# Fitting a helical minibinder to a YopX domain protein

A binder that settles on a protein's exposed strands faces a chemical trade. Burying nonpolar surface is favourable, but polar groups that lose their water need replacement partners. Here the target is a YopX protein domain-containing protein from Eubacteriales, and the site mixes hydrophobic side chains, charges and histidines across strands and loops.

Target sequence: MSVSGNIPSRKGFYVGDICYVLGDELYHNVWGKWYGYKDGIFKDPKTHLHFAVAGTAYGDGCYLGNDGSEFPVDAGVIGLVPLELVGKYDGLEYGKVVEVPGIAYFKSEGGKFEVELPNGEDLLIDTEG

Starting binder, 81 residues: SLSKEEIKLLEELLKEALEEQIDSFKEKDYTADEAVIYVMADAEQEFAKITGNYDNPKEIYEYLKENYGEELKKEIEKKLQ

Predicted complex (target, then binder):
Amino acid sequence: MSVSGNIPSRKGFYVGDICYVLGDELYHNVWGKWYGYKDGIFKDPKTHLHFAVAGTAYGDGCYLGNDGSEFPVDAGVIGLVPLELVGKYDGLEYGKVVEVPGIAYFKSEGGKFEVELPNGEDLLIDTEG
Amino acid sequence: SLSKEEIKLLEELLKEALEEQIDSFKEKDYTADEAVIYVMADAEQEFAKITGNYDNPKEIYEYLKENYGEELKKEIEKKLQ
């Protein structure tokens, strides 16, 4: 199953496990209760902003991006979160942060993550490897 | 390629996305250029959910930009006044 789409932000983006950065309401009530912790691109009803999330190939672990970034995973997922949706700011250190407004493109298929960021970077995280 | 029914759906989704977000755009002082991006991205994602087709979101976004971007920007400029 493939998850993909364009996601805008006025502040920039976090890439990494969403459990480190989403506040309790967005994580448990929106992603959890309403969407069943599924892979997808989901809308926060309060802000109308979207975030993306998809499962890694092997769940928890620490995965490596093509730029040498490390992505610790504690909820078995990697996502793309507009910085406006961050509720746990201490968690930003566990992923890649790009403070550039614009559009990001997120794609996940079979545990392979492709993120096109508005600073021109193309981040690849192959969790099958 | 998009069918006429899919194009009509996209037009409806653009209108719905703008109506849903315009007050927030005003409150948070969005420029028209910023707001256009949010409206088109929202319509792209809602289109994928309704049709079940997640294969080509870049093509849908580019279609919206090319065919509705300027018209949408002008409408938003009027509403933000």
């Amino acid at each position: 199953m493939s998850v993909s789409g364009n996601i805008p932000s006025r502040k920039g983006f976090y890439v990494g496990d969403i459990c480190y950065v989403l506040g309790d309401e967005l994580y448990h009530n929106v992603w959890g209760k309403w969407y069943g912790y599924k892979d997808g691109i989901f809308k926060d009803p309060k802000t109308h902003l979207h975030f993306a999330v998809a499962g890694t190939a092997y769940g928890d672990g620490c995965y490596l991006g093509n730029d040498g970034s490390e992505f610790p995973v504690d909820a078995g997922v990697i996502g793309l979160v507009p910085l406006e949706l961050v509720g746990k700011y201490d968690g930003l250190e566990y992923g890649k942060v790009v403070e550039v407004p614009g559009i990001a493109y997120f794609k996940s298929e079979g545990g392979k993550f492709e993120v096109e960021l508005p600073n021109g970077e193309d981040l690849l995280i192959d969790t099958e490897g | 390629s998009l069918s006429k029914e899919e194009i009509k759906l996209l037009e409806e989704l653009l209108k719905e996305a703008l109506e849903e977000q315009i007050d927030s755009f005003k409150e948070k002082d969005y420029t028209a250029d910023e707001a256009v991006i949010y409206v088109m991205a929202d319509a792209e994602q809602e289109f994928a959910k309704i049709t079940g087709n997640y294969d080509n979101p870049k093509e849908i976004y580019e279609y919206l930009k090319e065919n509705y971007g300027e018209e949408l920007k002008k409408e938003i400029e009027k509403k933000l006044q």

Each candidate is compared with the parent sequence, the best design so far. Substitutions always refer to the binder, and because they come in groups, their individual effects can only be inferred. All structures and binding effects are computed estimates that still need testing at the bench.

## Y30R + Y38Q + P57A

The modelled interaction gets much weaker, and no reliable binding geometry emerges. In the parent sequence, loop residue Y30 rests against target R10, Y38 on helix 2 covers target P8, S9, R10 and L49, and P57 on helix 3 meets target S4 and G5. Removing these rings probably sacrifices packing, while the new arginine may repel target R10.

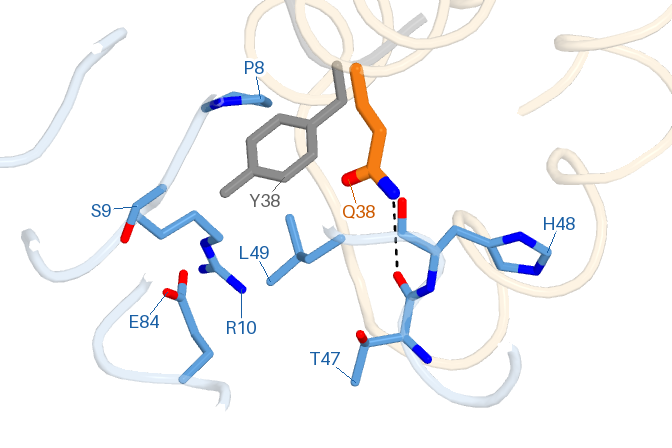
Y38Q near target P8, R10 and L49, with the old side chain gray, the new one orange and target residues blue. Here and below, any dashes link polar atoms that lie close in one sampled model; the text follows the consensus of the predictions, so the two can differ.

## A41L + K58F + Y61F

This candidate weakens the modelled interaction. On helix 2, L41 keeps alanine's contact with target P8 and also reaches target I103, which F61 on helix 3 no longer holds. F58 gives up lysine's packing against target Y105 and its salt bridge to target E116. The extra hydrophobic bulk apparently fails to repay those losses.

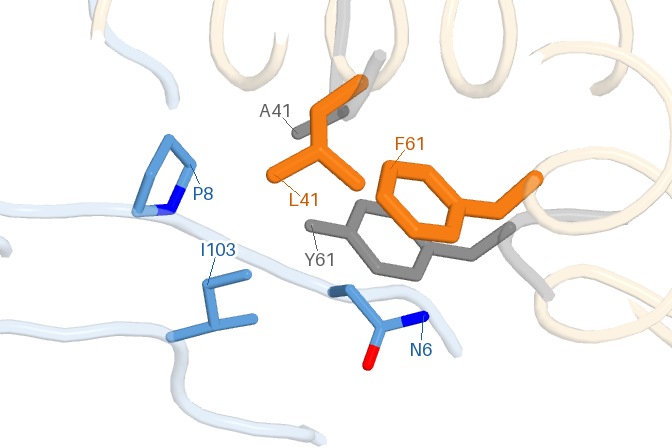
A41L and Y61F with target N6, P8 and I103.

## K28R + D29Q + A41W

A much weaker modelled interaction follows, with no dependable placement. Binder K28, on helix 1, bonds to target R10 through its backbone, which arginine could also do, and D29 only grazes that residue. The likelier problem is tryptophan, which may not fit where A41 sits against target P8.

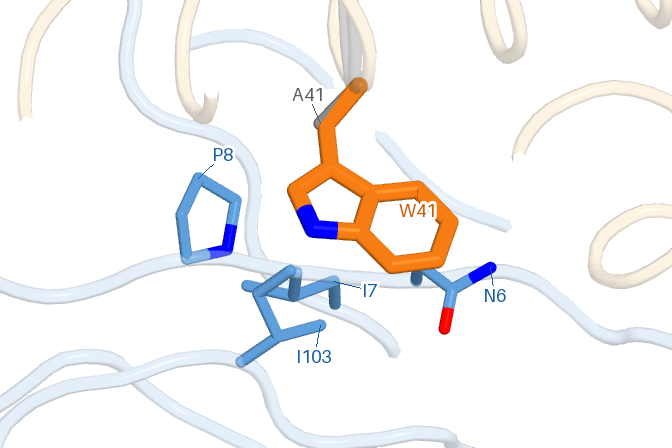
A41W laid onto the parent sequence's pose, near target N6, P8 and I103.

## S24I + K28E + Q45L

Here the modelled interaction gets stronger. On helix 2, L45 retains glutamine's contacts with target I41 and H50 and adds target G5. I24 on helix 1 brushes target K46, T47 and H48, where serine had no steady partner. E28 keeps the backbone bond to target R10, and its negative charge may suit that neighbourhood. All three substitutions enter the parent sequence.

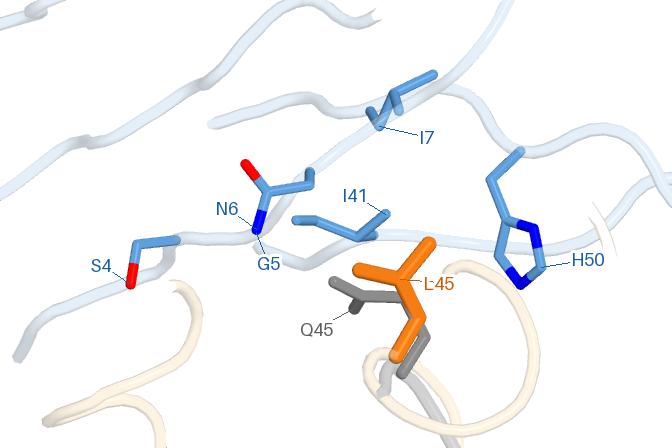
Q45L with target G5, I41 and H50.

## E20A + Q21V + D42E

With these substitutions the modelled interaction weakens. A20 on helix 1 loses glutamate's salt bridge to target K43 and most of its contact with target H48, although V21 still leans on that histidine. E42 on helix 2 preserves aspartate's bridge to target K43 and adds a hydrogen bond to target H50. Binder Y38 and L45 also shed contacts, so the cost may be distributed.

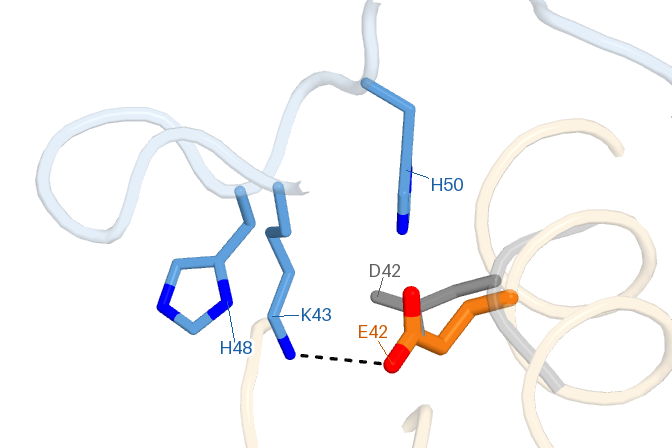
D42E with target K43, H48 and H50.

## E28I + Y30F + L45F

The modelled interaction becomes much weaker, leaving the binder's position uncertain. I28 removes an acid near target R10, and F30 strips the hydroxyl from the ring lying against it. Phenylalanine may also be too bulky for leucine's space beside target G5, I41 and H50.

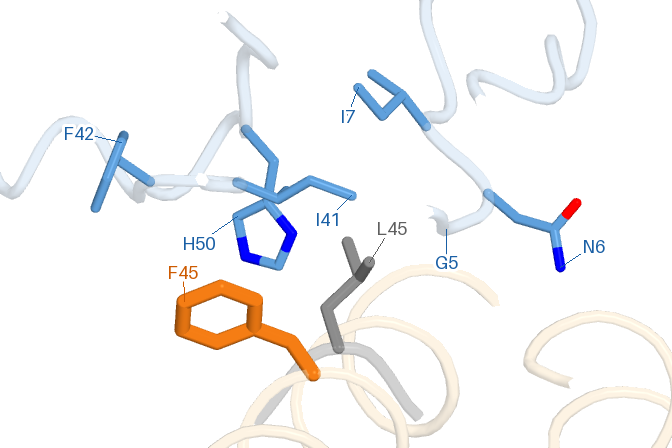
L45F near target G5, I41 and H50.

## E28D + L45Q + K58W

This combination makes the modelled interaction much weaker. D28 keeps the backbone bond to target R10, while Q45 trades contact with target G5 for a hydrogen bond to the backbone of target N6. W58 lies against target N6 and Y105 but cannot replace lysine's salt bridge to target E116, a plausible source of the loss.

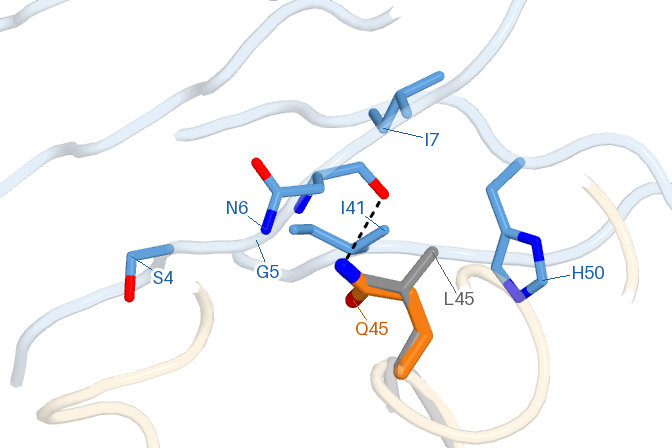
L45Q with target N6, I41 and H50.

## E20Q + E34R + D42E

Again the modelled interaction is much weaker, and no convincing complex forms. Q20 neutralises a partner of target K43, and E42 lengthens another. On helix 2, R34 puts a positive charge where glutamate paired with target R10, probably turning attraction into repulsion.

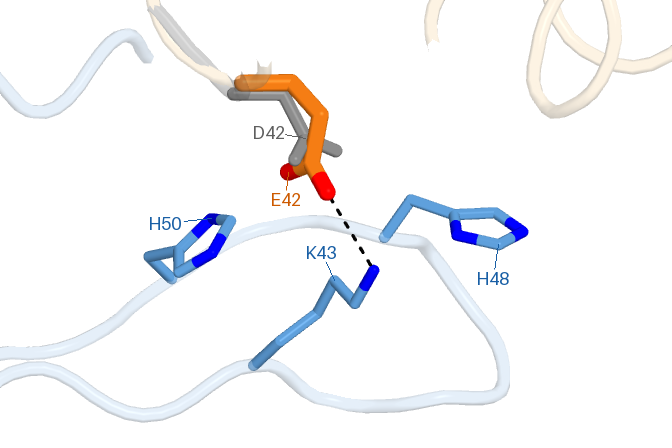
D42E near target K43, H48 and H50.

## I37A + L45Q + K49S

The result is a weaker modelled interaction. A37 on helix 2 still touches target I103 but offers less hydrophobic surface than isoleucine. Q45 stays against target I41 and H50, losing target G5 without gaining a hydrogen bond. S49 drops lysine's faint contacts with target I41, K43 and H50. Thinner packing could explain the decline.

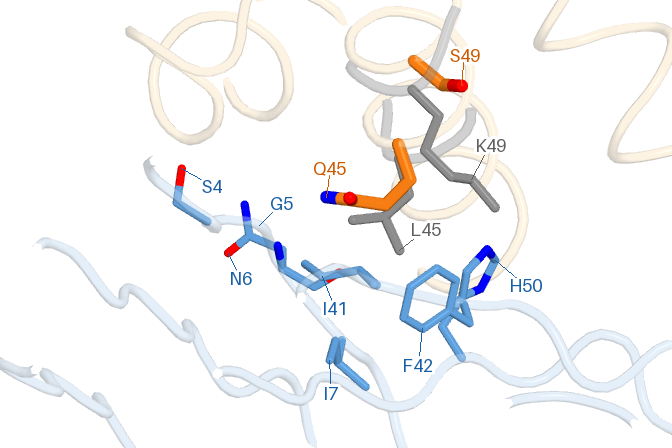
L45Q and K49S with target G5, I41 and H50.

## Q21N + L45Q + E46D

The modelled interaction gets much stronger. N21 hydrogen-bonds to target H48, which glutamine merely rested against. Q45 gives up leucine's contacts with target G5 and I41 but bonds to target H50 and the backbone of target N6. Binder Y38 gains a bond to the backbone of target H48.

The shorter D46 on helix 2 loses its salt bridge to target K43, as does binder E20, so better-placed hydrogen bonds may outweigh those charge pairs. L45Q also appeared in weaker candidates, which suggests that its value depends on its neighbours. This becomes the parent sequence.

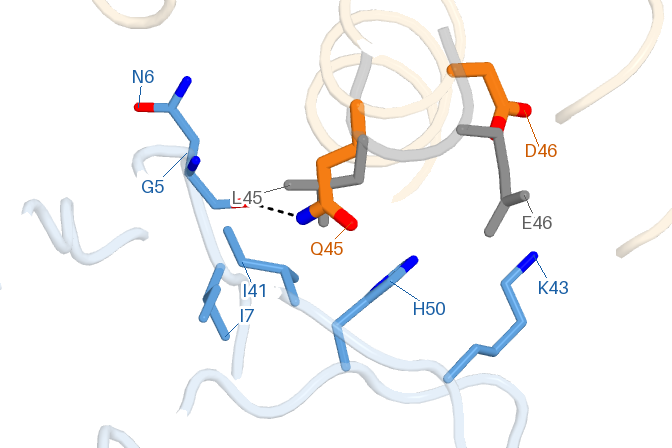
L45Q and E46D with target N6, K43 and H50.

## D29G + I37V + Y38R

These changes leave the modelled interaction much weaker. G29 loses the loop's backbone bond to target R10, and V37 only skims target P8 and I103, where isoleucine nestled against target G102 and I103. R38 keeps target P8 and L49 and bonds to the backbone of target T47, but abandons target H48 and H50. Arginine seems a poor substitute for the broad ring.

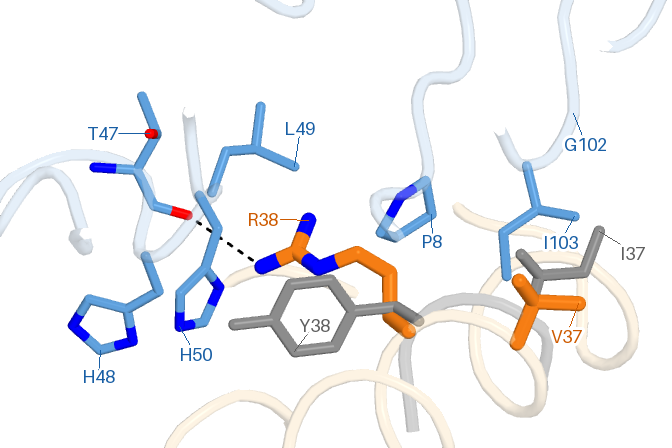
Y38R and I37V with target P8, T47, H48, L49 and I103.

## E28K + Y38N + K58I

A large weakening of the modelled interaction results. K28 retains the backbone bond to target R10, but of tyrosine's partners, the small N38 reaches only target P8. I58 holds target Y105 while losing target E116. Ring packing and a charge pair disappear together, and either could matter.

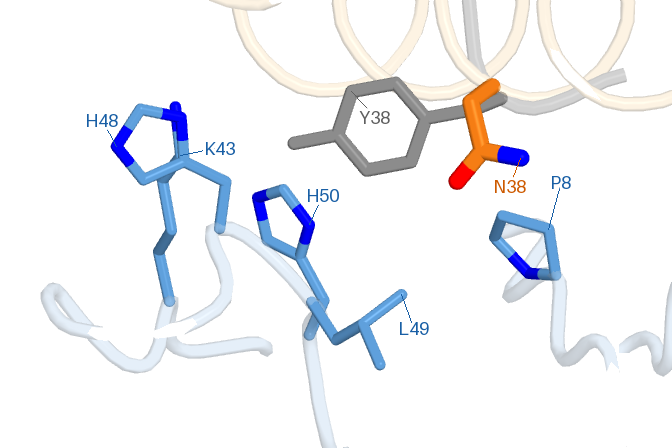
Y38N with target P8, H48, L49 and H50.

## Y38R + K58R + Y61L

Once more the modelled interaction gets much weaker. R58 preserves the bridge to target E116, and L61 keeps tyrosine's contacts with target N6 and I103. That points toward R38, which again loses target H48 and H50 while binder D42 loses its bridge to target K43.

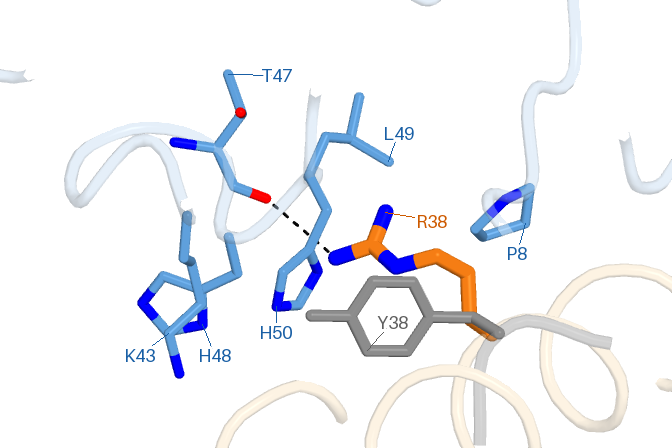
Y38R with target K43, T47, H48 and H50.

## E28R + E34D + K58E

The modelled interaction weakens sharply, with no trustworthy arrangement. E58 likely repels target E116, lysine's former partner. Near target R10, R28 adds positive charge and D34 shortens the acid that formed the salt bridge.

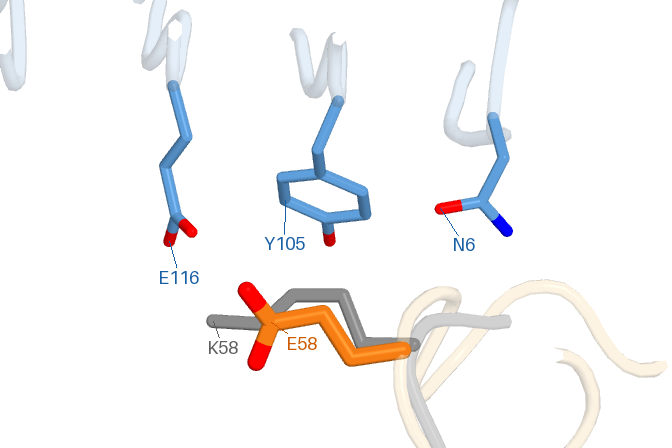
K58E laid onto the parent sequence's pose, near target N6, Y105 and E116.

## E28Q + Y30E + Y61H

This candidate has a much weaker modelled interaction and no settled placement. Q28 removes a charge, and E30, although complementary to target R10, lacks the ring that lay against it. H61 offers a smaller, more polar face to target N6 and I103. Lost aromatic packing is a reasonable suspect.

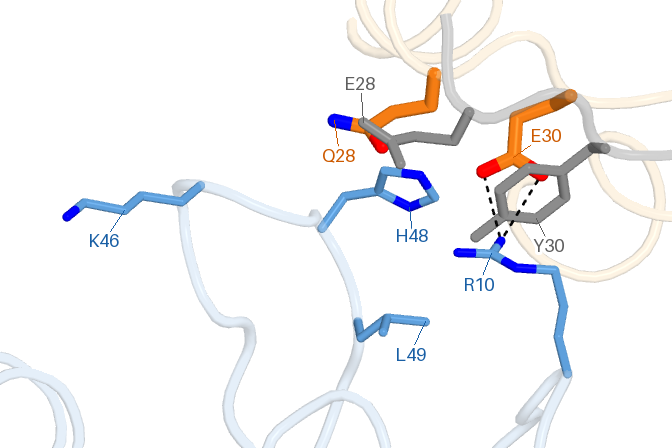
Y30E and E28Q near target R10, K46 and H48.

## E34K + Y38W + K58Q

The modelled interaction turns much weaker, and the complex cannot be placed reliably. K34 reverses the charge facing target R10, and Q58 cannot form a salt bridge with target E116. W38 remains aromatic but is larger and lacks tyrosine's hydroxyl, so it may fit poorly among target P8, H48, L49 and H50.

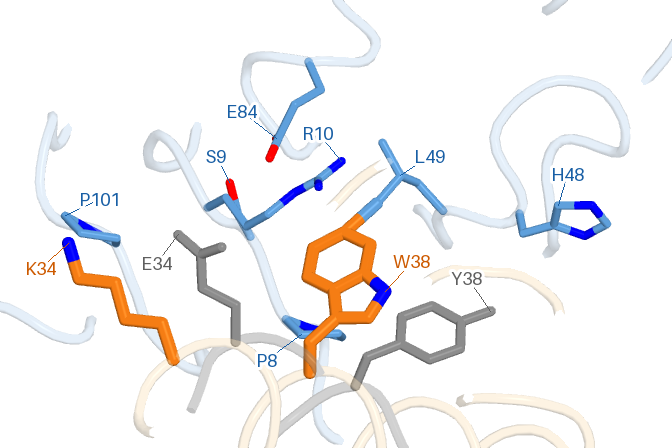
Y38W and E34K near target P8, R10, H48 and L49.

## What this target wants from a binder

The best design carries Q21N + S24I + K28E + E46D, with position 45 back to glutamine. Its modelled interaction is much stronger than the starting binder's, and its interface is confidently predicted.

Final binder: SLSKEEIKLLEELLKEALEENIDIFKEEDYTADEAVIYVMADAEQDFAKITGNYDNPKEIYEYLKENYGEELKKEIEKKLQ

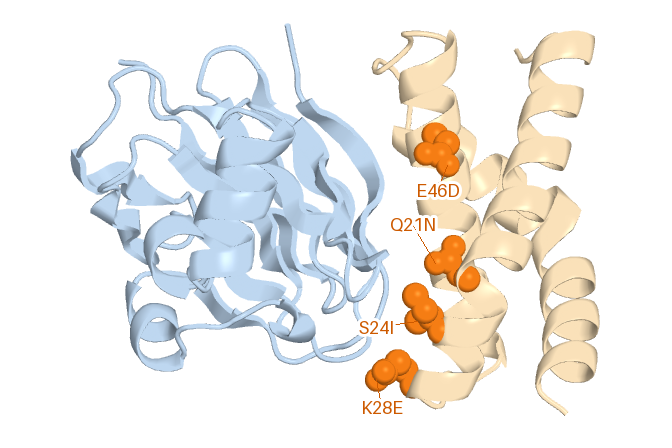
The final complex, with the target pale blue, the binder pale orange and side chains that differ from the start as orange spheres.

The predictions favour a compact hydrophobic centre: binder Y38 across target P8, H48, L49 and H50, a small A41 beside it, and I37 and Y61 against target I103. Around this they favour well-placed polar groups, with binder N21 bonding to target H48, Q45 to target H50, and both E44 and Q45 to target N6. Binder I24 adds packing against target H48.

Charges should complement the target, with binder E34 facing R10, D42 facing K43 and K58 facing E116. Target R10 also takes the ring of binder Y30 and backbone bonds from positions 28 and 29.

The predictions argue against replacing binder Y30 or Y38, enlarging A41, trimming I37, or removing or reversing the charges at 34 and 58. Since no substitution is tested alone, these preferences rest on patterns across candidates.